# A minibinder against an NYN domain-containing protein

The binder covered a largely helical face of an NYN domain-containing protein. Methionine, isoleucine, leucine and proline side chains made the middle of this surface hydrophobic, while aspartates, a glutamate and lysines lined its borders.

Target sequence: MTNEPVTMFKQRMGIFVDVQNMFYSAKALHQSKIDYSKLLQAAVENRDLIRAVAYAVHKPDVDQSGFTDALKRLGYEIKTKELRLRPDGTAKGDWDMGIAIDTIAIAPKLDTIVLVSGDGDFVPLVEMLKAHGCRVEVVSFRKSTAVELVEASTKYTAIEESMLFKEKKFAKNDTNS

Starting binder, 63 residues: RRRFRRLLELYEAGDYDEARRLGRRYSEEPDDDDDDEDIKDLAKLIAEWAELARKRARRREDQ

The two are predicted to dock like this:
């Protein structure tokens, strides 16, 4: 007697975290830091985690090693860019293209891609990955998430208080993590 | 960034020939606002996916 559905195969999934988007959203909305262990558990849900990548931007003179070391202990691969100023004075240092490159390259090996960002610029990426046959799930703070990104996702999960540290608050001089 | 979004939008809409042409143009005409290595990598991936999509569409004699 089989009582296990055809879904006994675990979905092969990857999680891709836009750290800068999450940092600014968490600081602006909750003044509490994200508990990335709880976020990872909520996103994985008994699936086969093939890859976890966190994309961070390093500001000069900011030591984020404690944050990145903590993510590494959870199993995240860390990718870091240096923040740079453009000739017109605007800051250069986002991961939009790098996240797109990585997710497109690995999509044939995954059933599900979890994108941790609220940035609506990802809508075309989400649609492209879905057209390839992936489920594309989005995790972010609802209030800072583009409606079109929520609508494009296969599944949307709002980050709630249960995924935030109650005792780790942003200080005025926090710049990452 | 805008180039990033434009390439993906063309591919998502099924405009594979235009996505390939624009990706090639972006690769040949880098912009100070773009990460030159990233736009080249993305354009290459888009071109590869677009070519595969076109071959699937032509595999059956559709005439």
């Amino acid at each position: 007697m089989t009582n296990e559905p055809v879904t006994m195969f675990k979905q092969r999934m990857g999680i891709f975290v836009d750290v800068q988007n999450m940092f600014y959203s968490a600081k602006a909305l909750h003044q509490s830091k994200i508990d990335y262990s709880k976020l990872l558990q909520a996103a994985v849900e008994n699936r086969d985690l093939i890859r976890a990548v966190a994309y961070a931007v390093h500001k000069p003179d900011v030591d984020q090693s404690g944050f990145t070391d903590a993510l590494k202990r959870l199993g995240y691969e860390i990718k870091t860019k240096e923040l740079r100023l453009r000739p017109d004075g605007t800051a250069k240092g986002d991961w939009d293209m790098g996240i797109a490159i990585d997710t497109i390259a690995i999509a044939p090996k995954l059933d599900t891609i979890v994108l941790v960002s609220g940035d609506g610029d990802f809508v075309p990426l989400v649609e492209m990955l879905k057209a390839h046959g992936c489920r594309v799930e989005v995790v972010s703070f609802r209030k800072s998430t583009a409606v079109e990104l929520v609508e494009a996702s296969t599944k949307y999960t709002a980050i709630e208080e249960s995924m935030l540290f109650k005792e780790k608050k942003f200080a005025k001089n926090d710049t990452n993590s | 960034r805008r180039r990033f979004r434009r390439l993906l939008e063309l591919y998502e809409a099924g405009d594979y020939d235009e996505a390939r042409r624009l990706g090639r143009r972006y690769s040949e005409e880098p912009d100070d606002d773009d990460d030159d290595e990233d736009i080249k990598d993305l354009a290459k991936l888009i071109a590869e996916w677009a070519e595969l999509a076109r071959k699937r569409a032509r595999r059956r004699e559709d005439q």

All structures and binding outcomes here were estimated computationally, and none was measured.

Binder helix 1 ran from the target's Asp96 and Asp121 past Pro124 to Glu127 and Met128. Binder helix 3 began near the target's Lys81 and Lys92 and crossed Met97, Ile101 and Ile104. Residues numbered up to 63 belong to the binder, and higher numbers to the target. Each round was compared with the baseline, the best design up to that point.

## The hydrophobic middle and its borders

Round 1 changed leucine 8 to lysine and leucine 42 to phenylalanine. The variant's predicted affinity for the target decreased. Leu8 had rested against the target's Pro124 and Leu125, and Leu42 against Ile101, but the variant could not be placed reliably. A charge on a nonpolar patch or a bulky ring in a tight space could each have been responsible.

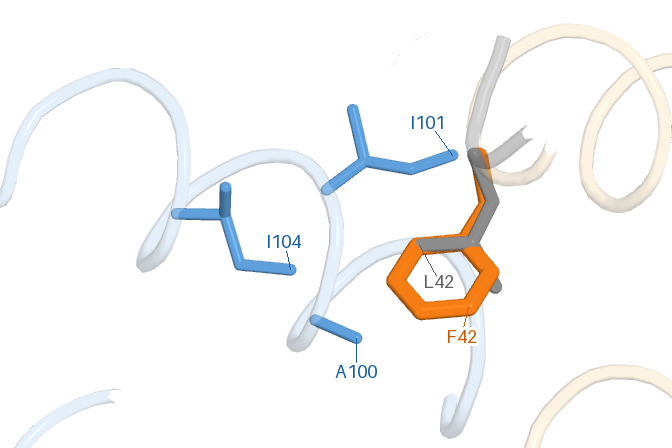
Leucine 42 to phenylalanine near Ala100, Ile101 and Ile104, overlaid on the earlier pose, with the old side chain gray, the new one orange and target residues blue. Only one of the repeated predictions is pictured each time, with dashes for its possible hydrogen bonds; the text counts only contacts that most of the models share.

Round 2 changed tyrosine 11 to leucine and glutamate 37 to aspartate. The expected effect on affinity was strongly detrimental. Tyr11 had covered the target's Met128, Glu37 had no lasting contact, and the variant's position was uncertain. Losing an aromatic ring beside methionine may have mattered, though aspartate also supports a helix less well than glutamate.

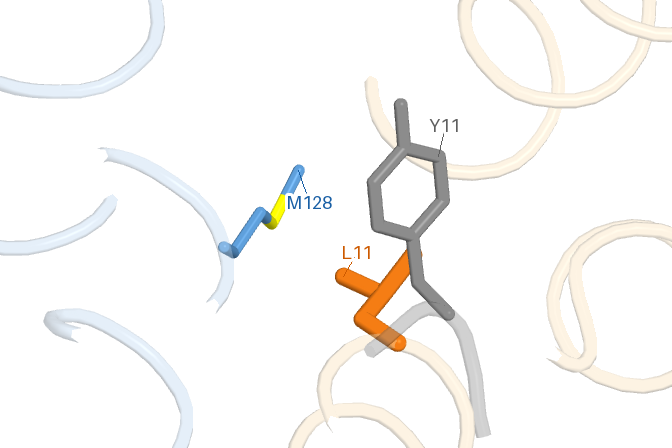
Tyrosine 11 to leucine beside Met128, overlaid on the earlier pose.

Round 3 changed phenylalanine 4 to tyrosine and aspartate 38 to lysine. Binding was predicted to weaken relative to the baseline, and no dependable binding arrangement emerged. Phe4 had touched the target's Asp96, Met97 and Asp121. Asp38 had formed a salt bridge with Lys81 while lying against Met97 and Ile101. Reversing its charge plausibly introduced repulsion, although the tyrosine's share was unknown.

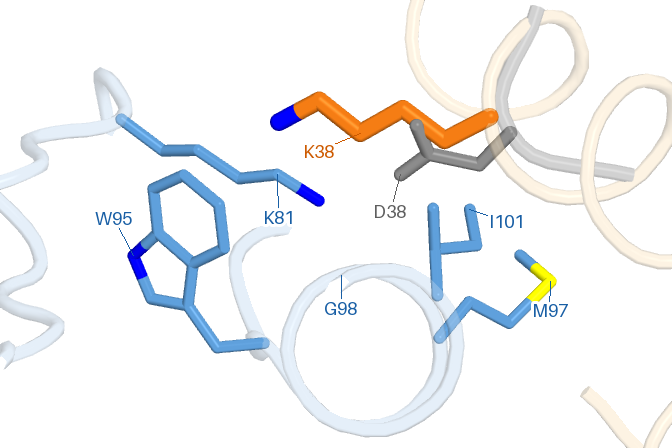
Aspartate 38 to lysine near Lys81, Met97 and Ile101, overlaid on the earlier pose.

Round 4 changed phenylalanine 4 to methionine and isoleucine 39 to methionine. Predicted affinity increased, and both substitutions entered the baseline. Met4 kept the contacts with the target's Asp96 and Met97 but left Asp121, while Met39 met Met97 as isoleucine had. The binder's Arg1 gained salt bridges to Asp96 and Asp121. Flexible methionines may have fitted around Met97 more easily, letting the N-terminus settle against the acidic border.

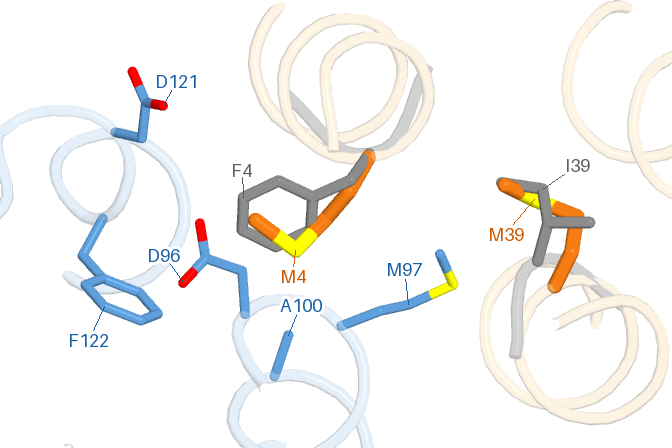
Phenylalanine 4 to methionine and isoleucine 39 to methionine, with Asp96, Met97 and Asp121.

Round 5 changed tyrosine 11 to leucine, methionine 39 to leucine, isoleucine 46 to phenylalanine and tryptophan 49 to aspartate. The computed effect was severely detrimental, and the complex could not be modelled with confidence. Tyr11 and Ile46 had touched the target's Met128, Met39 had touched Met97, and Trp49 had spanned Ile104, Ala107, Met128 and His132. A carboxylate on that mostly nonpolar patch was one suspect, as was the leucine shared with round 2.

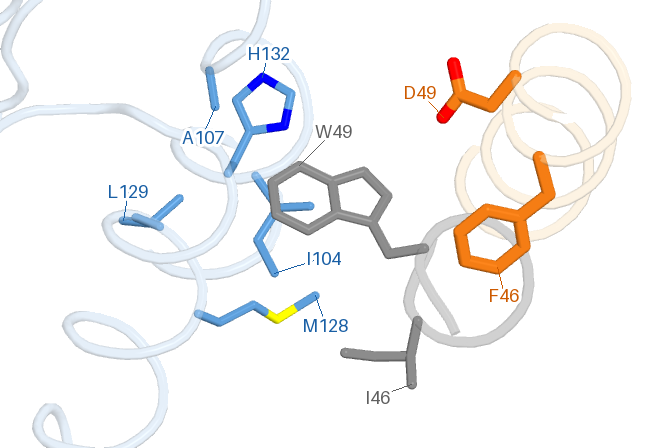
Tryptophan 49 to aspartate and isoleucine 46 to phenylalanine near Ile104, Met128 and His132, overlaid on the earlier pose.

## The charged rim and the adjoining core

Round 6 changed aspartate 35 to glutamate. Binding was predicted to be much weaker than the baseline's. Asp35 had only grazed the target's Lys81 and Met97, yet lengthening it left the binder without a reliable placement. The contacts did not explain so large an effect.

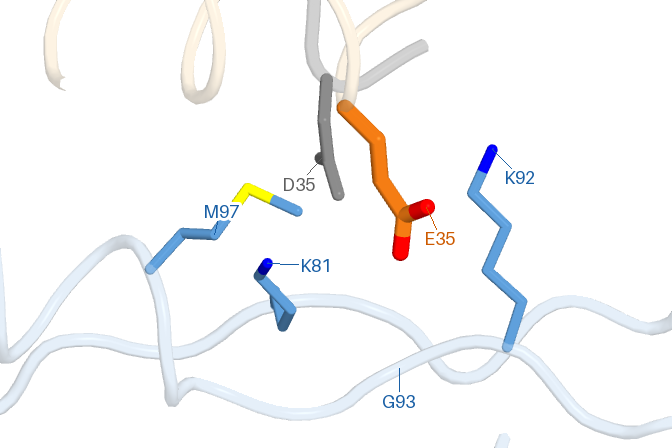
Aspartate 35 to glutamate near Lys81, Lys92 and Met97.

Round 7 changed arginine 5 to tyrosine. The variant's modelled affinity fell. Arg5 had formed a salt bridge with the target's Asp121, whereas tyrosine lay against that residue and hydrogen-bonded to it and Asp96. Leu8 lost Leu125, Glu9 lost Pro124, and Leu42 shifted from Met97 to Ala100. The hydrogen bonds apparently did not make up for the missing charge and altered packing.

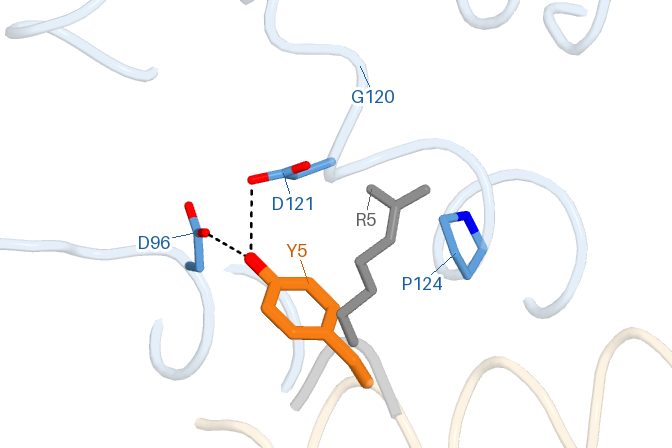
Arginine 5 to tyrosine with Asp96, Asp121 and Pro124.

Round 8 changed arginine 1 to histidine, methionine 4 to leucine and aspartate 34 to glutamate. The predicted effect on affinity was strongly detrimental, with no trustworthy model of the complex. Arg1 had paired with the target's Asp96, Asp119 and Asp121, Met4 had touched Asp96 and Met97, and Asp34 had no persistent partner. Branched leucine may have fitted less well than methionine, but the three substitutions could not be separated.

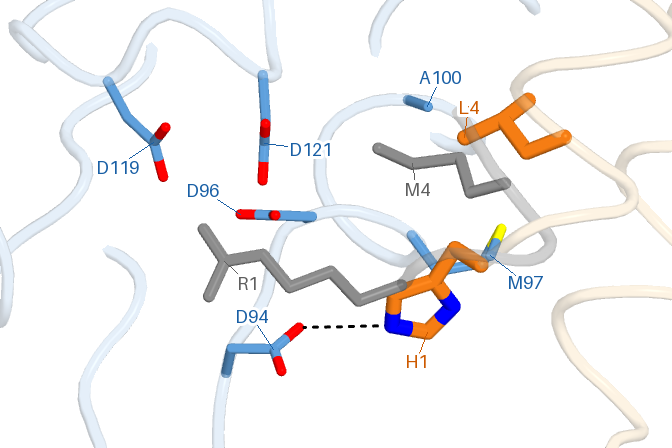
Arginine 1 to histidine and methionine 4 to leucine near Asp96, Met97, Asp119 and Asp121.

Round 9 changed glutamate 9 to isoleucine, leucine 42 to isoleucine and isoleucine 46 to valine. Computed binding weakened sharply, and the binder's position became uncertain. Glu9 had touched the target's Pro124, Leu42 had touched Met97 and Ile101, and Ile46 had reached Met128. All three replacements were beta-branched, which tends to disfavor helices, and reshaping or shortening the core side chains may have left gaps.

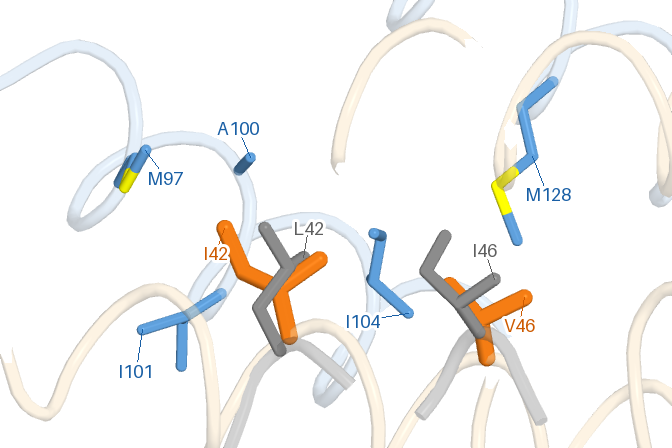
Leucine 42 to isoleucine and isoleucine 46 to valine near Met97, Ile101 and Met128.

Round 10 changed aspartate 35 to glutamate and lysine 40 to arginine. Predicted affinity decreased. Instead of brushing the target's Lys81 and Met97, residue 35 now formed a salt bridge with Arg84 but also approached the negative Asp94, which may have offset it. Position 40 had no regular target contact before or after. Leu8 gained Met128, and Leu42 exchanged Met97 for Ala100. Why the loss was smaller than in round 6 was unclear.

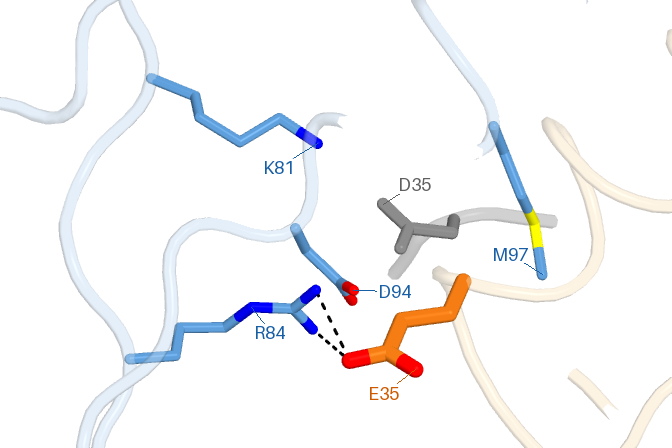
Aspartate 35 to glutamate with Lys81, Arg84 and Asp94.

Round 11 changed arginine 1 to histidine, aspartate 38 to glutamate and aspartate 41 to glutamate. The expected effect was beneficial, and all three were carried forward. His1 gave up arginine's salt bridges, hydrogen-bonded to the target's Asp94 and nestled against Asp96 and Met97. Glu38 restored the Lys81 salt bridge, which this baseline had lacked, while still touching Met97 and Ile101. Glu41 stayed against Ile101.

Glutamate's reach and helix preference may have helped, but the credit could not be divided. The accompanying shifts of Leu8 and Leu42 matched those in round 10, so they were unlikely to explain the gain. Histidine 1 was evidently tolerable here, despite round 8.

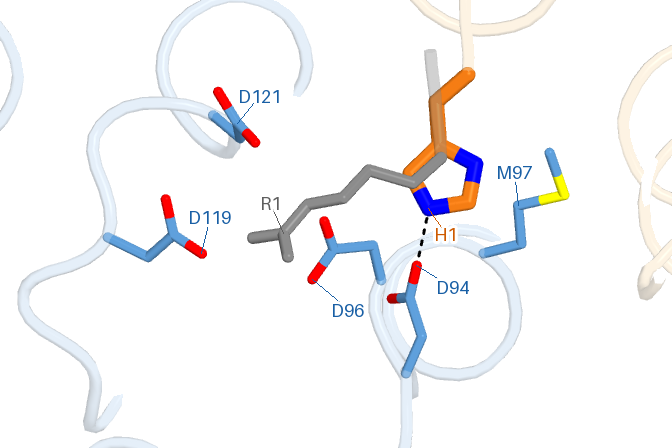
Arginine 1 to histidine with Asp94, Asp96 and Met97.

## Helix 1 opposite Glu127

Round 12 changed glutamate 12 to leucine. Binding was predicted to be about unchanged, so the baseline stayed. Glu12 had sat against the target's Glu127, bringing like charges together. Leucine removed that pairing and added contacts with Pro124 and Met128, but its bulk beside a carboxylate may have cancelled the benefit.

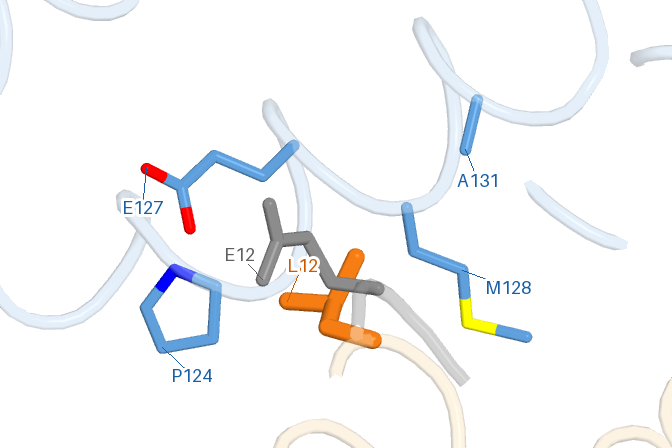
Glutamate 12 to leucine with Pro124, Glu127 and Met128.

Round 13 changed glutamate 12 to alanine. The variant's predicted affinity increased, and it became the baseline. Ala12 still touched the target's Glu127, now without repulsion, and the binder's Trp49 gained contact with Pro108. Taken with round 12, this suggested that the position benefited from being small as well as uncharged.

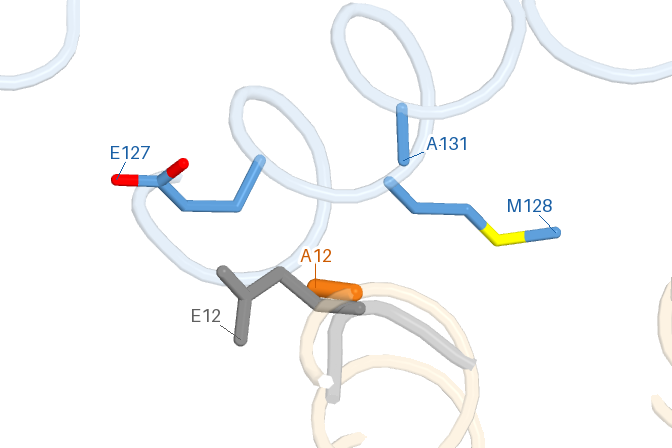
Glutamate 12 to alanine with Glu127, Met128 and Ala131.

## Helix 3 and the loop before it

Round 14 changed glutamate 38 to aspartate and tryptophan 49 to tyrosine. The modelled effect on affinity was beneficial, and both were kept. Asp38 lost the salt bridge to the target's Lys81 but retained Met97 and Ile101. Tyr49 kept tryptophan's contacts with Ile104, Pro108, Met128 and His132, left Ala107, and hydrogen-bonded to the backbone of Ile104 and Ala105.

Elsewhere, Arg5 reached Pro124, Tyr11 reached His132 and Asp34 reached Lys92, while Ile46 left Met128. The smaller ring may have let the helices reseat, although neither substitution was tested alone.

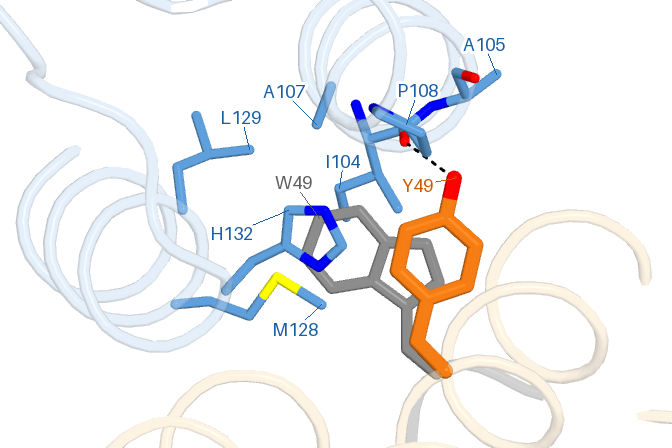
Tryptophan 49 to tyrosine with Ile104, Ala105, Pro108, Met128 and His132.

Round 15 changed aspartate 33 to glycine. Predicted binding stayed about level with the baseline, and the substitution was not kept. This loop aspartate had only skimmed the target's Arg86 and Lys92, and glycine made no lasting contact. Such a marginal interaction probably contributed little.

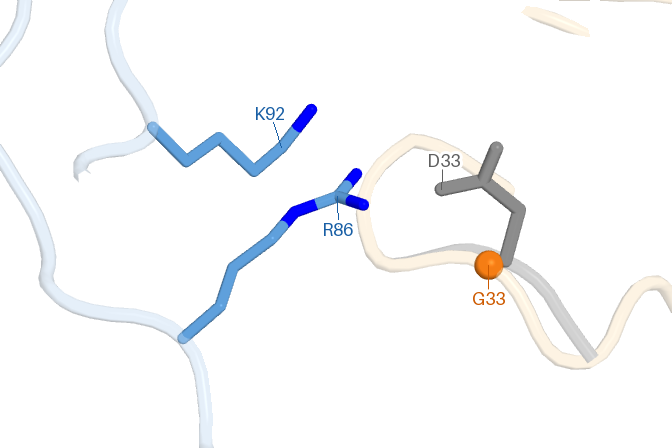
Aspartate 33 to glycine near Arg86 and Lys92.

Round 16 changed aspartate 31 to alanine, aspartate 38 to glutamate, tyrosine 49 to valine and alanine 50 to serine. Computed affinity rose, and all four joined the baseline. Positions 31 and 50 had no sustained target contact in either form. Glu38 regained the target's Lys81 and kept Met97, but left Ile101. Val49 touched only Ile104, giving up tyrosine's hydrogen bonds and wider coverage. Asp35 left Met97 and took over Lys92 from Asp34.

The restored salt bridge may have contributed, but the contacts did not fully explain the gain. An aromatic ring at position 49 appeared dispensable in this combination.

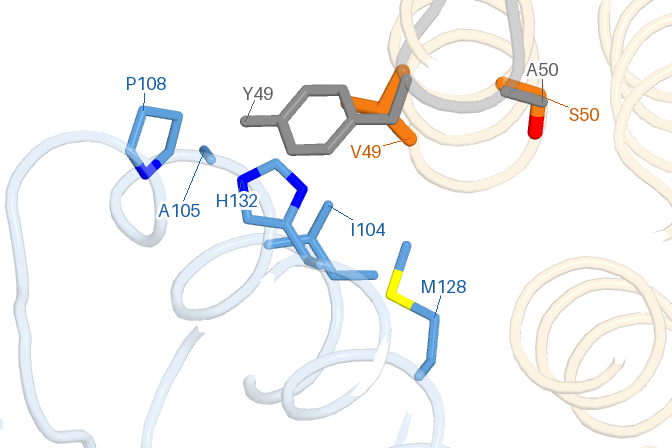
Tyrosine 49 to valine and alanine 50 to serine near Ile104, Pro108 and His132.

Round 17 changed alanine 12 to glutamate and glutamate 38 to glutamine. The predicted effect was detrimental, and the baseline stood. Glu12 again brought its charge close to the target's Glu127. Neutral Gln38 touched Met97 and Ile101 but lost the Lys81 salt bridge. Either could have been costly, and round 13 gave independent reason to suspect position 12.

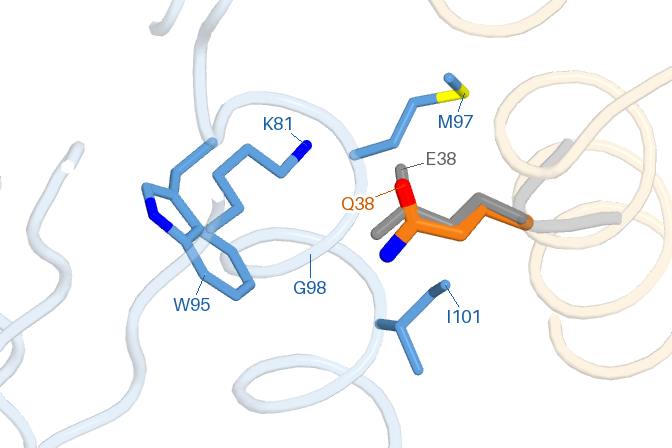
Glutamate 38 to glutamine with Lys81, Met97 and Ile101.

## The complete interface

The best design came from round 16. It had a confidently modelled interface and was predicted to bind far better than the starting binder. Its new residues were His1, Met4, Ala12, Ala31, Glu38, Met39, Glu41, Val49 and Ser50.

Final sequence: HRRMRRLLELYAAGDYDEARRLGRRYSEEPADDDDDEEMKELAKLIAEVSELARKRARRREDQ

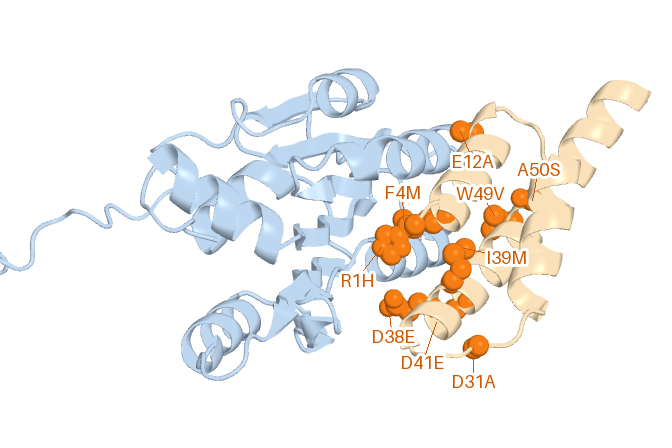
The final complex, with the target pale blue, the binder pale orange and side chains that differ from the start as orange spheres.

## What this target wants from a binder

The predictions favored a hydrophobic core built from both helices. Met4 and Met39 flanked the target's Met97, Leu8 covered Pro124, Leu125 and Met128, and Tyr11 covered Met128, Ala131 and His132. Leu42, Leu45 and Ile46 lined the stretch from Ala100 to Ala105. Position 49 accommodated tryptophan, tyrosine or valine against Ile104.

At the rim, they favored a small neutral residue at 12 opposite Glu127, arginine over tyrosine at 5, and aspartate over glutamate at 35. An acid at 38 near Lys81 featured in every baseline, with glutamate forming the salt bridge more consistently. The best design also had His1 bonding to Asp94 and Glu41 against Ile101.

The predictions argued against negative charge facing Glu127. More tentatively, since these substitutions came in groups, they disfavored charges at 8 or 49, lysine or glutamine at 38, leucine at 11, and reshaping Leu42 or Ile46. Extra contacts alone did not reliably improve predicted binding.